SpoIIID is a DNA-binding protein that regulates transcription during sporulation in Bacillota. The site in question was a helical surface on which acidic side chains lay beside aromatic ones, and the binder was a 118-residue nanobody (VHH).

Target sequence: MRDYIEERAVEIADYIIENSATVRQTAKQFRISKSTVHKDVTERLLQINPSLAQEARKVLDMNKSERHIRGGMATREKYLHQHLRQM

Starting nanobody: QVQLVESGGGLVQAGGSLRLSCAASGSDFSSRAMGWYRQAPGKQRDFLAVIGLFGFTKYADSVKGRFTISRDNAKNTAYLQMNSLKVEDTAVYYCAAHKRIRSPPDYWGQGTQVTVSS

Backbone model:
């Protein structure tokens, strides 16, 4: 039973990384709750493969940050690009 | 040990659909990821799709949106649903078993021919 849950945690992380998937998309894909996705990646996977857990966490964090600050980040990049080109 | 037998290949017109099956015999299907590959004459064997035990799927860009991999663990069978077929999809299609999604295949089927005519 422990090996079953550990294998699921690895698959969840691989899915998140390969598809840039959100927690909601991942939960739907695996037919589990969003809280289970978080627990698999943050708690269970960290004990099994810390580097994979960190990689999946970066994708999840990036998705959350992009929803909040995407407009601001895009505007900043456009502004910097325009100034560099005029030189 | 795992033996894999593909079926469902044949001749189909462009724009048509086929569903391939991969029947597994042996003790390990329920513990293995399953993949589909194809090889056209004179070319390397190309990855198409892989499915894990718990819901992971991945597709090659060339077939994403047209092909769907699935599995039925009760029947020890993996499937590849192929829609919107193109002449370029003509190849021998192989089923494969993986210990893990990111591991190379360690068992292969014999292959089934798919021919797409215009």

All structures and outcomes here were computed by prediction, and none was measured in an experiment. Numbering runs sequentially along each chain and follows no antibody scheme.

The starting design met the target mainly through CDR2. The backbone of binder Leu53, Phe54, Gly55 and Phe56 hydrogen-bonded to target Glu11, the phenylalanine rings rested on the surrounding surface, and Lys58 formed a salt bridge with target Glu18. From CDR3, Ile101 leaned on target Glu11, while Arg102 paired with target Asp14 and Glu18. Each candidate was a single substitution in the best design so far and was compared with it.

For the G52R candidate, predicted affinity fell relative to the starting design. Binder Gly52, in CDR2, had only grazed target Glu11, and with arginine there the complex could not be modelled reliably. A positive charge might seem suited to this acidic site, but a long side chain probably lacked room beside the stretch of backbone that held Glu11. Gly52 was retained.

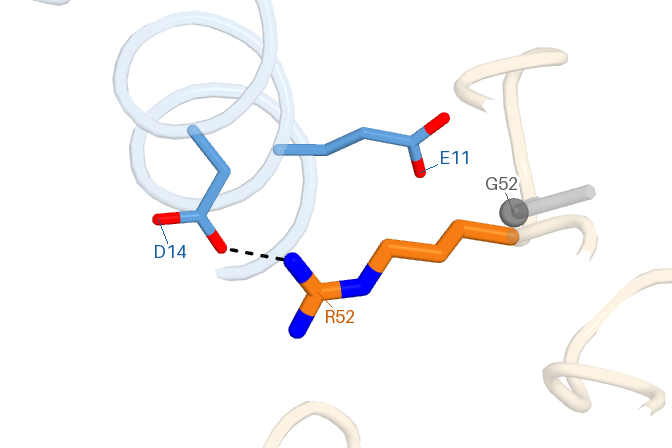
The G52R substitution, with the old residue in gray, the new side chain in orange, and target Glu11 and Asp14 in blue. Only one of the repeated predictions is pictured each time, with dashes for its possible hydrogen bonds; a bond that most other predictions lack is treated as absent in the text.

Under F54S, interaction with the target was predicted to be disfavoured. The ring of binder Phe54 had nestled among target Tyr4, Glu7, Arg8, Glu11 and Phe30, whereas the serine candidate had no dependable placement. Aromatic rings and the carbon stems of charged residues can together form a nonpolar bed, which a small, polar serine presumably could not fill. Phe54 stayed.

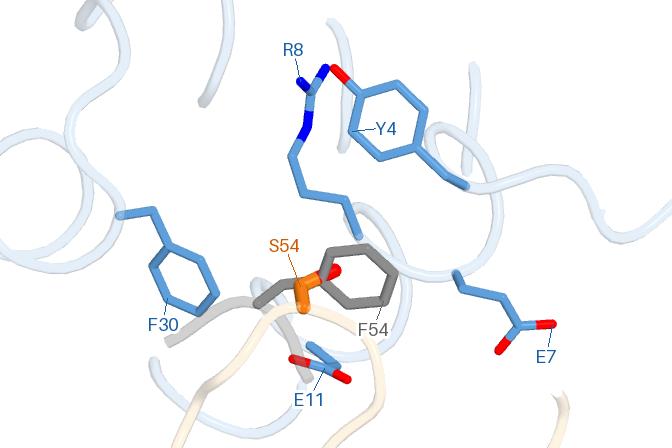
F54S shown with target Tyr4, Glu7, Arg8, Glu11 and Phe30.

When I101G was introduced, modelled binding held steady. Binder Ile101 had rested against target Glu11, while glycine merely brushed Glu7 and Val10, and the nanobody shifted. Binder Arg100 gained a salt bridge to target Glu6, and Arg102 reached target Leu52 but lost its packing on Asp14 and its bridge to Glu18. Binder Gly55 also lost its hydrogen bond to target Gln29. These changes may have cancelled out, and the substitution was not carried forward.

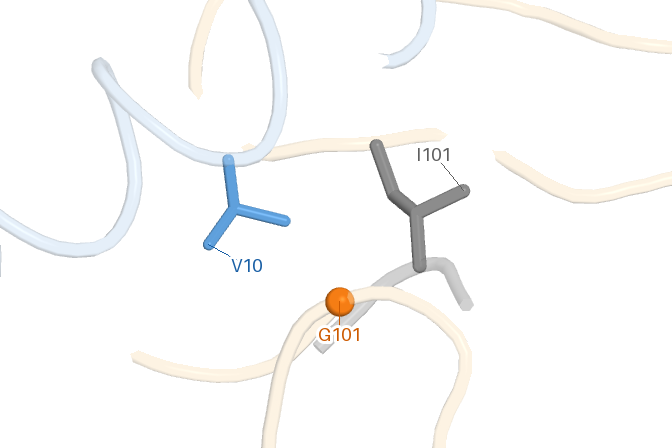
I101G near target Val10, with the old binder laid onto the new pose.

Between F54R and the best design so far, the predicted advantage lay with the existing design by a wide margin. The seating of binder Phe54 between target Tyr4 and Phe30 gave way to a complex with no trustworthy arrangement. Although glutamates bordered this spot, arginine would probably have put a charge into a partly buried space close to target Arg8. The starting design remained in place.

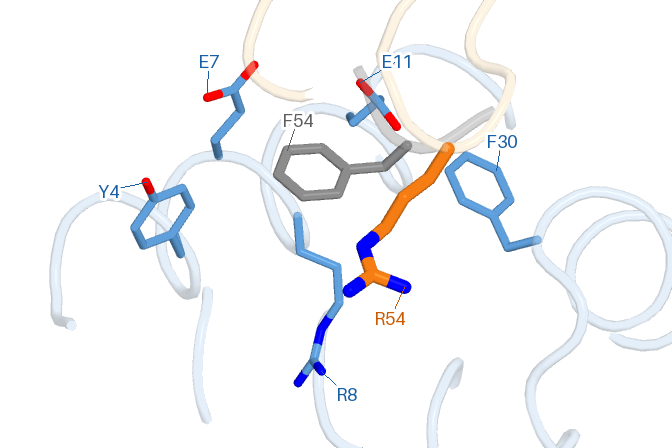
F54R among target Tyr4, Glu7, Arg8, Glu11 and Phe30.

As far as predicted binding went, L53F was beneficial. Binder position 53, in CDR2, made the same backbone hydrogen bond to target Glu11 with either side chain. The new contact arose in CDR1, where binder Ser31 hydrogen-bonded to target Glu7. The ring may have helped settle the neighbouring loops, though its own contacts did not explain the gain. This candidate became the best design so far.

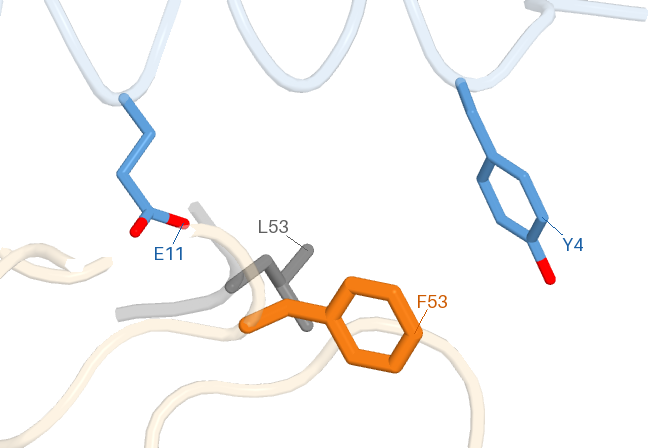
L53F beside target Tyr4 and Glu11, with the old binder superimposed on the new pose.

F56W appeared to improve binding in the computed complex. Binder Trp56 preserved the backbone bond to target Glu11 and the packing against Glu11, Asp14, Tyr15 and Glu18, and it extended to target Phe30. The nanobody moved, and binder Arg102 lost a salt bridge to target Glu55. Reaching Phe30, or the adjusted seating itself, may have supplied the benefit. F56W was carried forward with L53F.

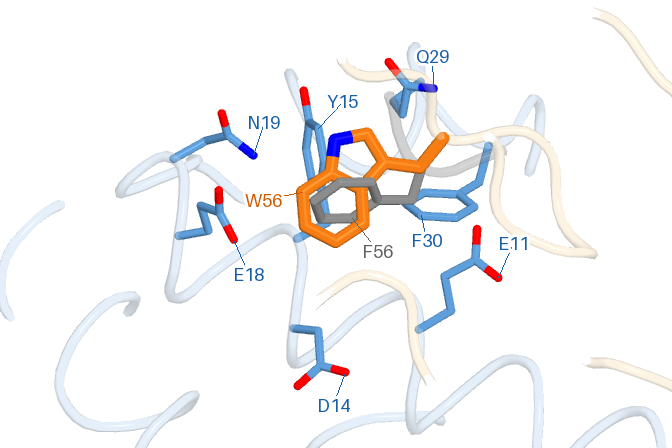
F56W with target Glu11, Asp14, Tyr15, Glu18 and Phe30 among the residues drawn.

With F54Y, predicted affinity dropped steeply against the best design so far. Binder Tyr54 touched the same target residues as phenylalanine and kept the backbone bond to Glu11, although the pose shifted. The contacts therefore did not account for so large a loss. One possibility was that the added hydroxyl sat in a snug space with no partner to repay its removal from water. Phenylalanine was kept.

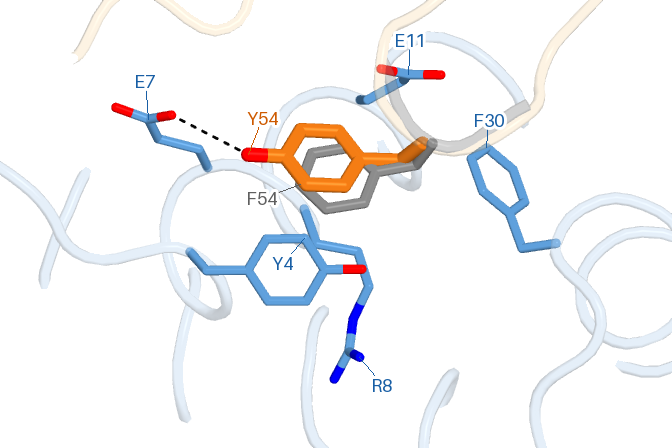
F54Y amid target Tyr4, Glu7, Arg8, Glu11 and Phe30, with the old binder overlaid on the new pose.

Under F53S, the modelled interaction was disfavoured. In the best design so far, binder Phe53 now lay against target Tyr4. Serine gave up that contact, kept the backbone bond to target Glu11 and added a side-chain bond to it. Nearby, binder Trp56 changed how it bonded to Glu11 and met target Gln29, and Arg102 met target Ile17, but Gly55 lost its bond to Gln29 and Lys58 its packing on target Glu18. The new contacts apparently did not make up for the ring and the rearranged loop, so Phe53 stayed.

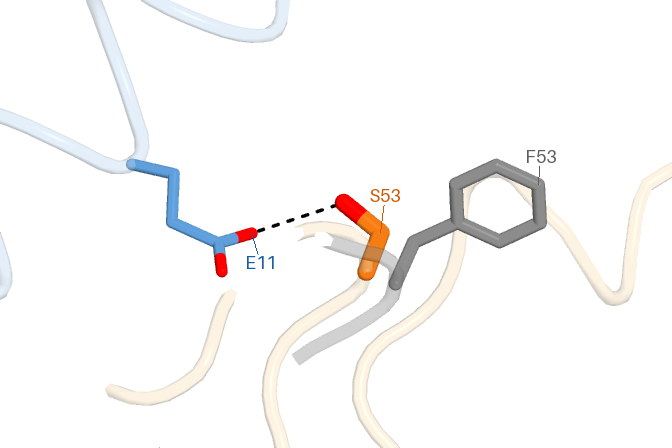
F53S next to target Glu11, with the old binder laid onto the new pose.

Introducing R102T gave tighter predicted binding. Binder Arg102, in CDR3, had formed salt bridges with target Asp14 and Glu18, whereas threonine kept only the packing against Asp14. Exposed salt bridges often yield little once the costs of shedding water and ordering a long side chain are paid, and a compact, branched residue may have fitted more economically. R102T joined L53F/F56W in the best design so far.

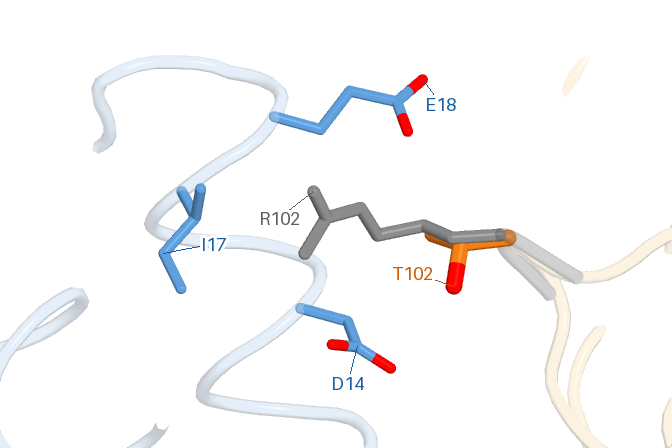
R102T facing target Asp14, Ile17 and Glu18.

K58R set against the best design so far left the candidate at a disadvantage in predicted binding. Binder Lys58, in CDR2, both lay along target Glu18 and paired with its charge. Arginine kept the salt bridge but lost the packing, while binder Gly55 gained a backbone bond to target Glu11. This suggested that the fit of the lysine mattered beyond its charge, and Lys58 was retained.

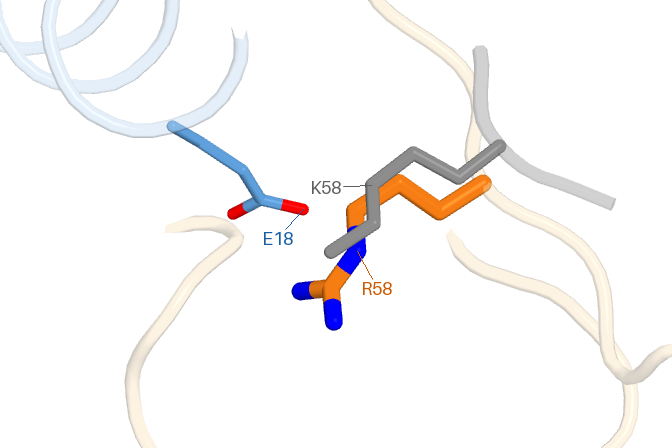
K58R alongside target Glu18.

In terms of computed binding, F54W was detrimental. Binder Trp54 still contacted target Tyr4, Arg8, Glu11 and Phe30 and held the backbone bond to Glu11, but it no longer lay against Glu7. The bulkier indole probably could not sit as the phenyl ring had, so more aromatic surface brought no better fit. The candidate was set aside.

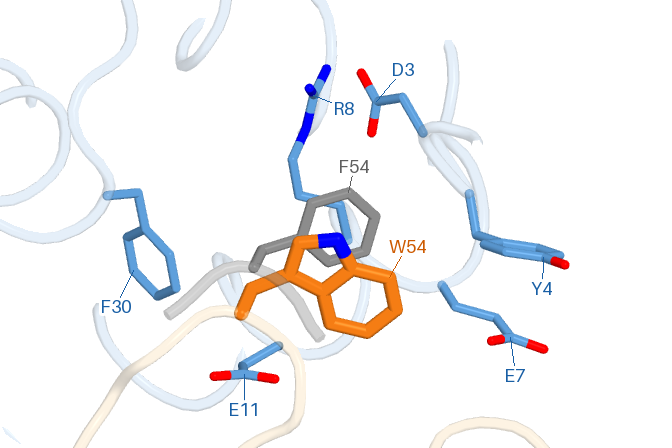
F54W surrounded by target Asp3, Tyr4, Glu7, Arg8, Glu11 and Phe30.

F54L appeared to impair modelled binding. Like tryptophan, binder Leu54 lost touch with target Glu7 while preserving the other contacts of phenylalanine. Leucine is nonpolar but shorter and branched, so the result suggested that this patch favoured the shape of a flat ring as well as its hydrophobicity. Phe54 again remained.

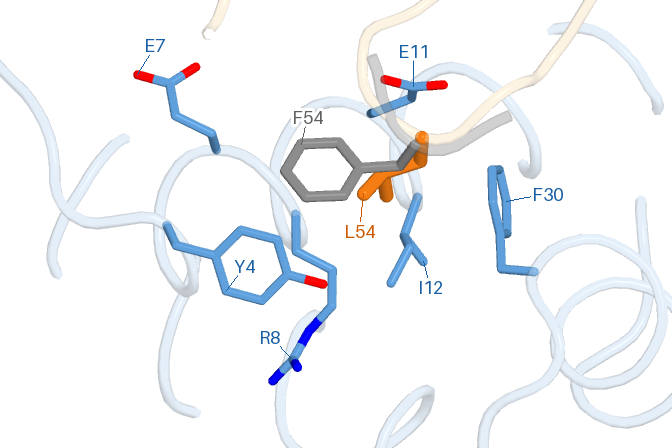
F54L with target Tyr4, Glu7, Arg8, Glu11, Ile12 and Phe30.

For T102N, expected affinity declined relative to the best design so far. Binder Thr102 had rested on target Asp14, and asparagine exchanged that contact for a hydrogen bond to target Glu18. As with arginine earlier, a polar link to the acidic surface seemed to be worth less than the compact fit of threonine, which was kept.

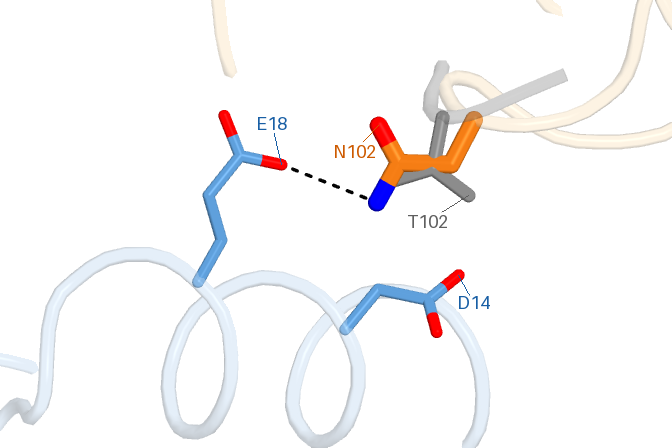
T102N opposite target Asp14 and Glu18.

With F53R in place, interaction with the target was computed to be less favourable. Binder Arg53 maintained the backbone bond to target Glu11 and formed a salt bridge with Glu7, but the contact with target Tyr4 disappeared. Leucine, serine and arginine had now each fared worse than phenylalanine, pointing to a preference for a ring here. The substitution was not adopted.

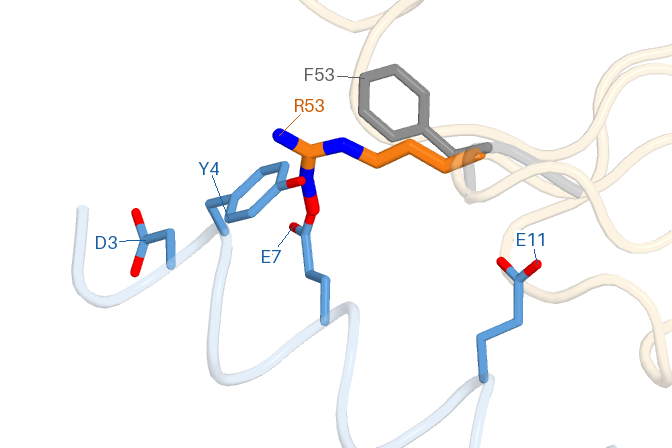
F53R near target Asp3, Tyr4, Glu7 and Glu11.

When W56A was introduced, the prediction was tighter binding. Binder Ala56 kept the backbone bond to target Glu11 and still touched Glu11, Tyr15 and Phe30, giving up Asp14 and Glu18. Binder Thr57 gained a backbone hydrogen bond to target Asn19 and a side-chain bond to Gln29, and Gly55 gained a backbone bond to Glu11, although Phe53 left target Tyr4.

Removing bulk probably let CDR2 settle closer to the helices. This was compatible with the earlier gain from tryptophan, since both residues reached target Phe30, which the original phenylalanine had not. Alanine was carried forward, making L53F/F56A/R102T the best design so far.

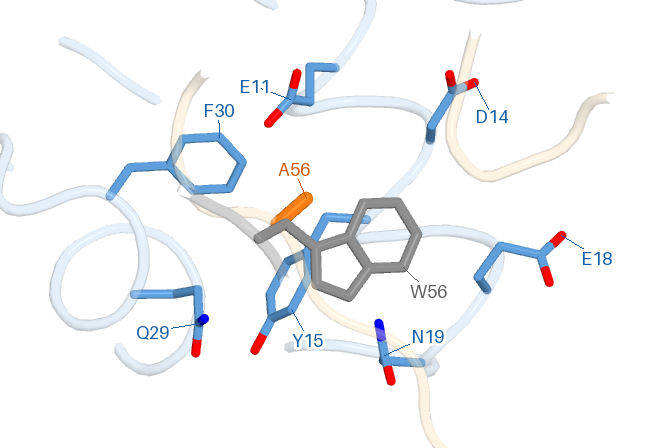
W56A with target Glu11, Asp14, Tyr15, Glu18, Asn19, Gln29 and Phe30.

S30R against the best design so far was effectively a tie in predicted binding. Binder Ser30, in CDR1, had no consistent contact with the target, while arginine reached target Glu7 to form a salt bridge. At the rim of the interface, where water competes for charges, the pair may have returned about as much as it cost. Ser30 was left in place.

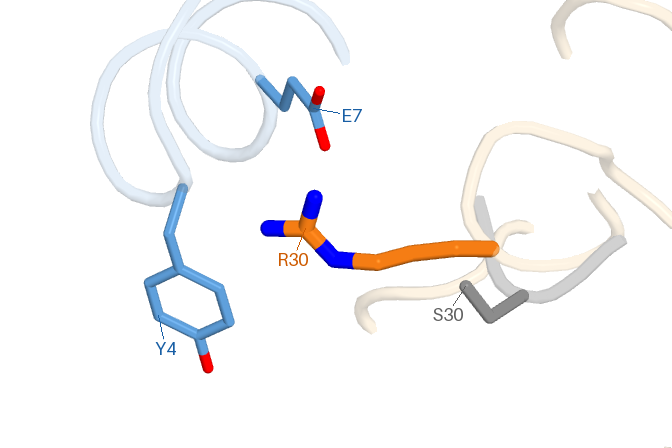
S30R beside target Tyr4 and Glu7.

For predicted binding, F54L, now made in the design carrying Ala56, was strongly detrimental. Binder Phe54 had still occupied its bed of target Tyr4, Glu7, Arg8, Glu11 and Phe30, but with leucine the nanobody could no longer be placed with any certainty. The same substitution had cost less alongside Trp56, so the interface may have depended more on Phe54 once that large neighbour was gone. Phenylalanine stayed.

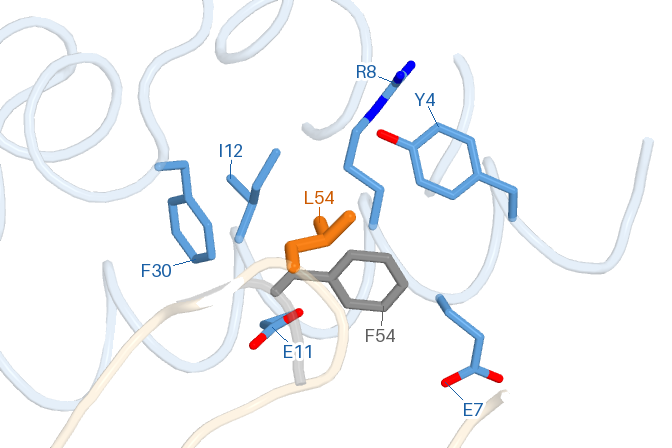
F54L in the Ala56 background, with target Tyr4, Glu7, Arg8, Glu11, Ile12 and Phe30.

P105A appeared to have no appreciable effect on modelled binding. Neither proline nor alanine at this CDR3 position of the binder made a lasting contact with the target. The backbone restraint of proline was apparently not needed to present the rest of the loop, and the substitution was not carried forward.

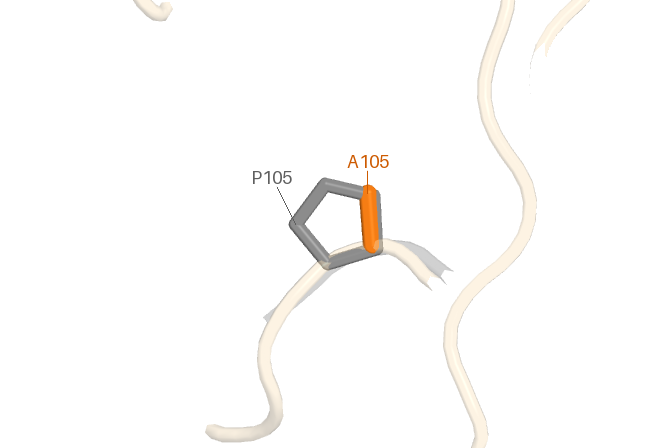
P105A with the old binder laid onto the new pose and no target residue close enough to be drawn.

The best design overall was L53F/F56A/R102T, which had a confidently modelled interface and was predicted to bind far better than the starting nanobody.

Final sequence: QVQLVESGGGLVQAGGSLRLSCAASGSDFSSRAMGWYRQAPGKQRDFLAVIGFFGATKYADSVKGRFTISRDNAKNTAYLQMNSLKVEDTAVYYCAAHKRITSPPDYWGQGTQVTVSS

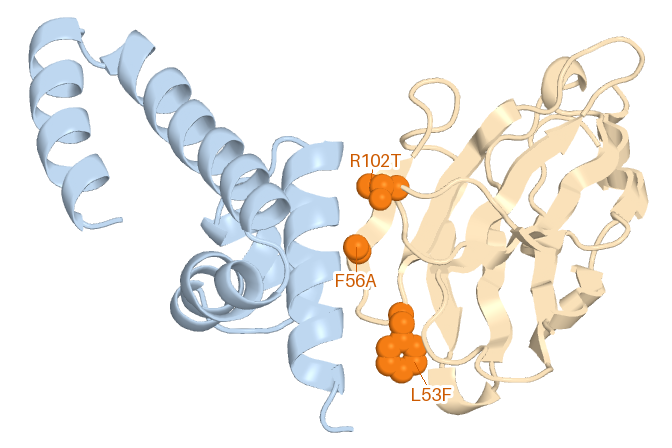
The whole final complex, with the target in pale blue, the binder in pale orange and the L53F/F56A/R102T side chains as orange spheres.

Taken together, the predictions favoured a binder whose CDR2 backbone, from position 53 to 56, wrapped around target Glu11, with Phe54 seated among target Tyr4, Glu7, Arg8, Glu11 and Phe30. They preferred glycine to arginine at binder position 52, and phenylalanine to the alternatives at 53, even though that ring had no steady packing partner in the final complex. Alanine did best at 56, accompanied by hydrogen bonds from binder Thr57 to target Asn19 and Gln29, and lysine suited position 58 against target Glu18. In CDR3, a compact threonine was favoured at 102, finally lying against target Asp14 and Glu18. Beside it, binder Ile101 touched Asp14, and Arg100 paired with Asp14 while resting on target Val10.

What the predictions discouraged most was replacing binder Phe54, even with tyrosine. They also gave no reward for adding arginine simply because the site was acidic, or for trading packing at binder positions 53 and 102 for a new polar bond. The modelled target favoured a closely fitted phenyl ring, a hydrogen-bonded CDR2 backbone, and small side chains at positions 56 and 102.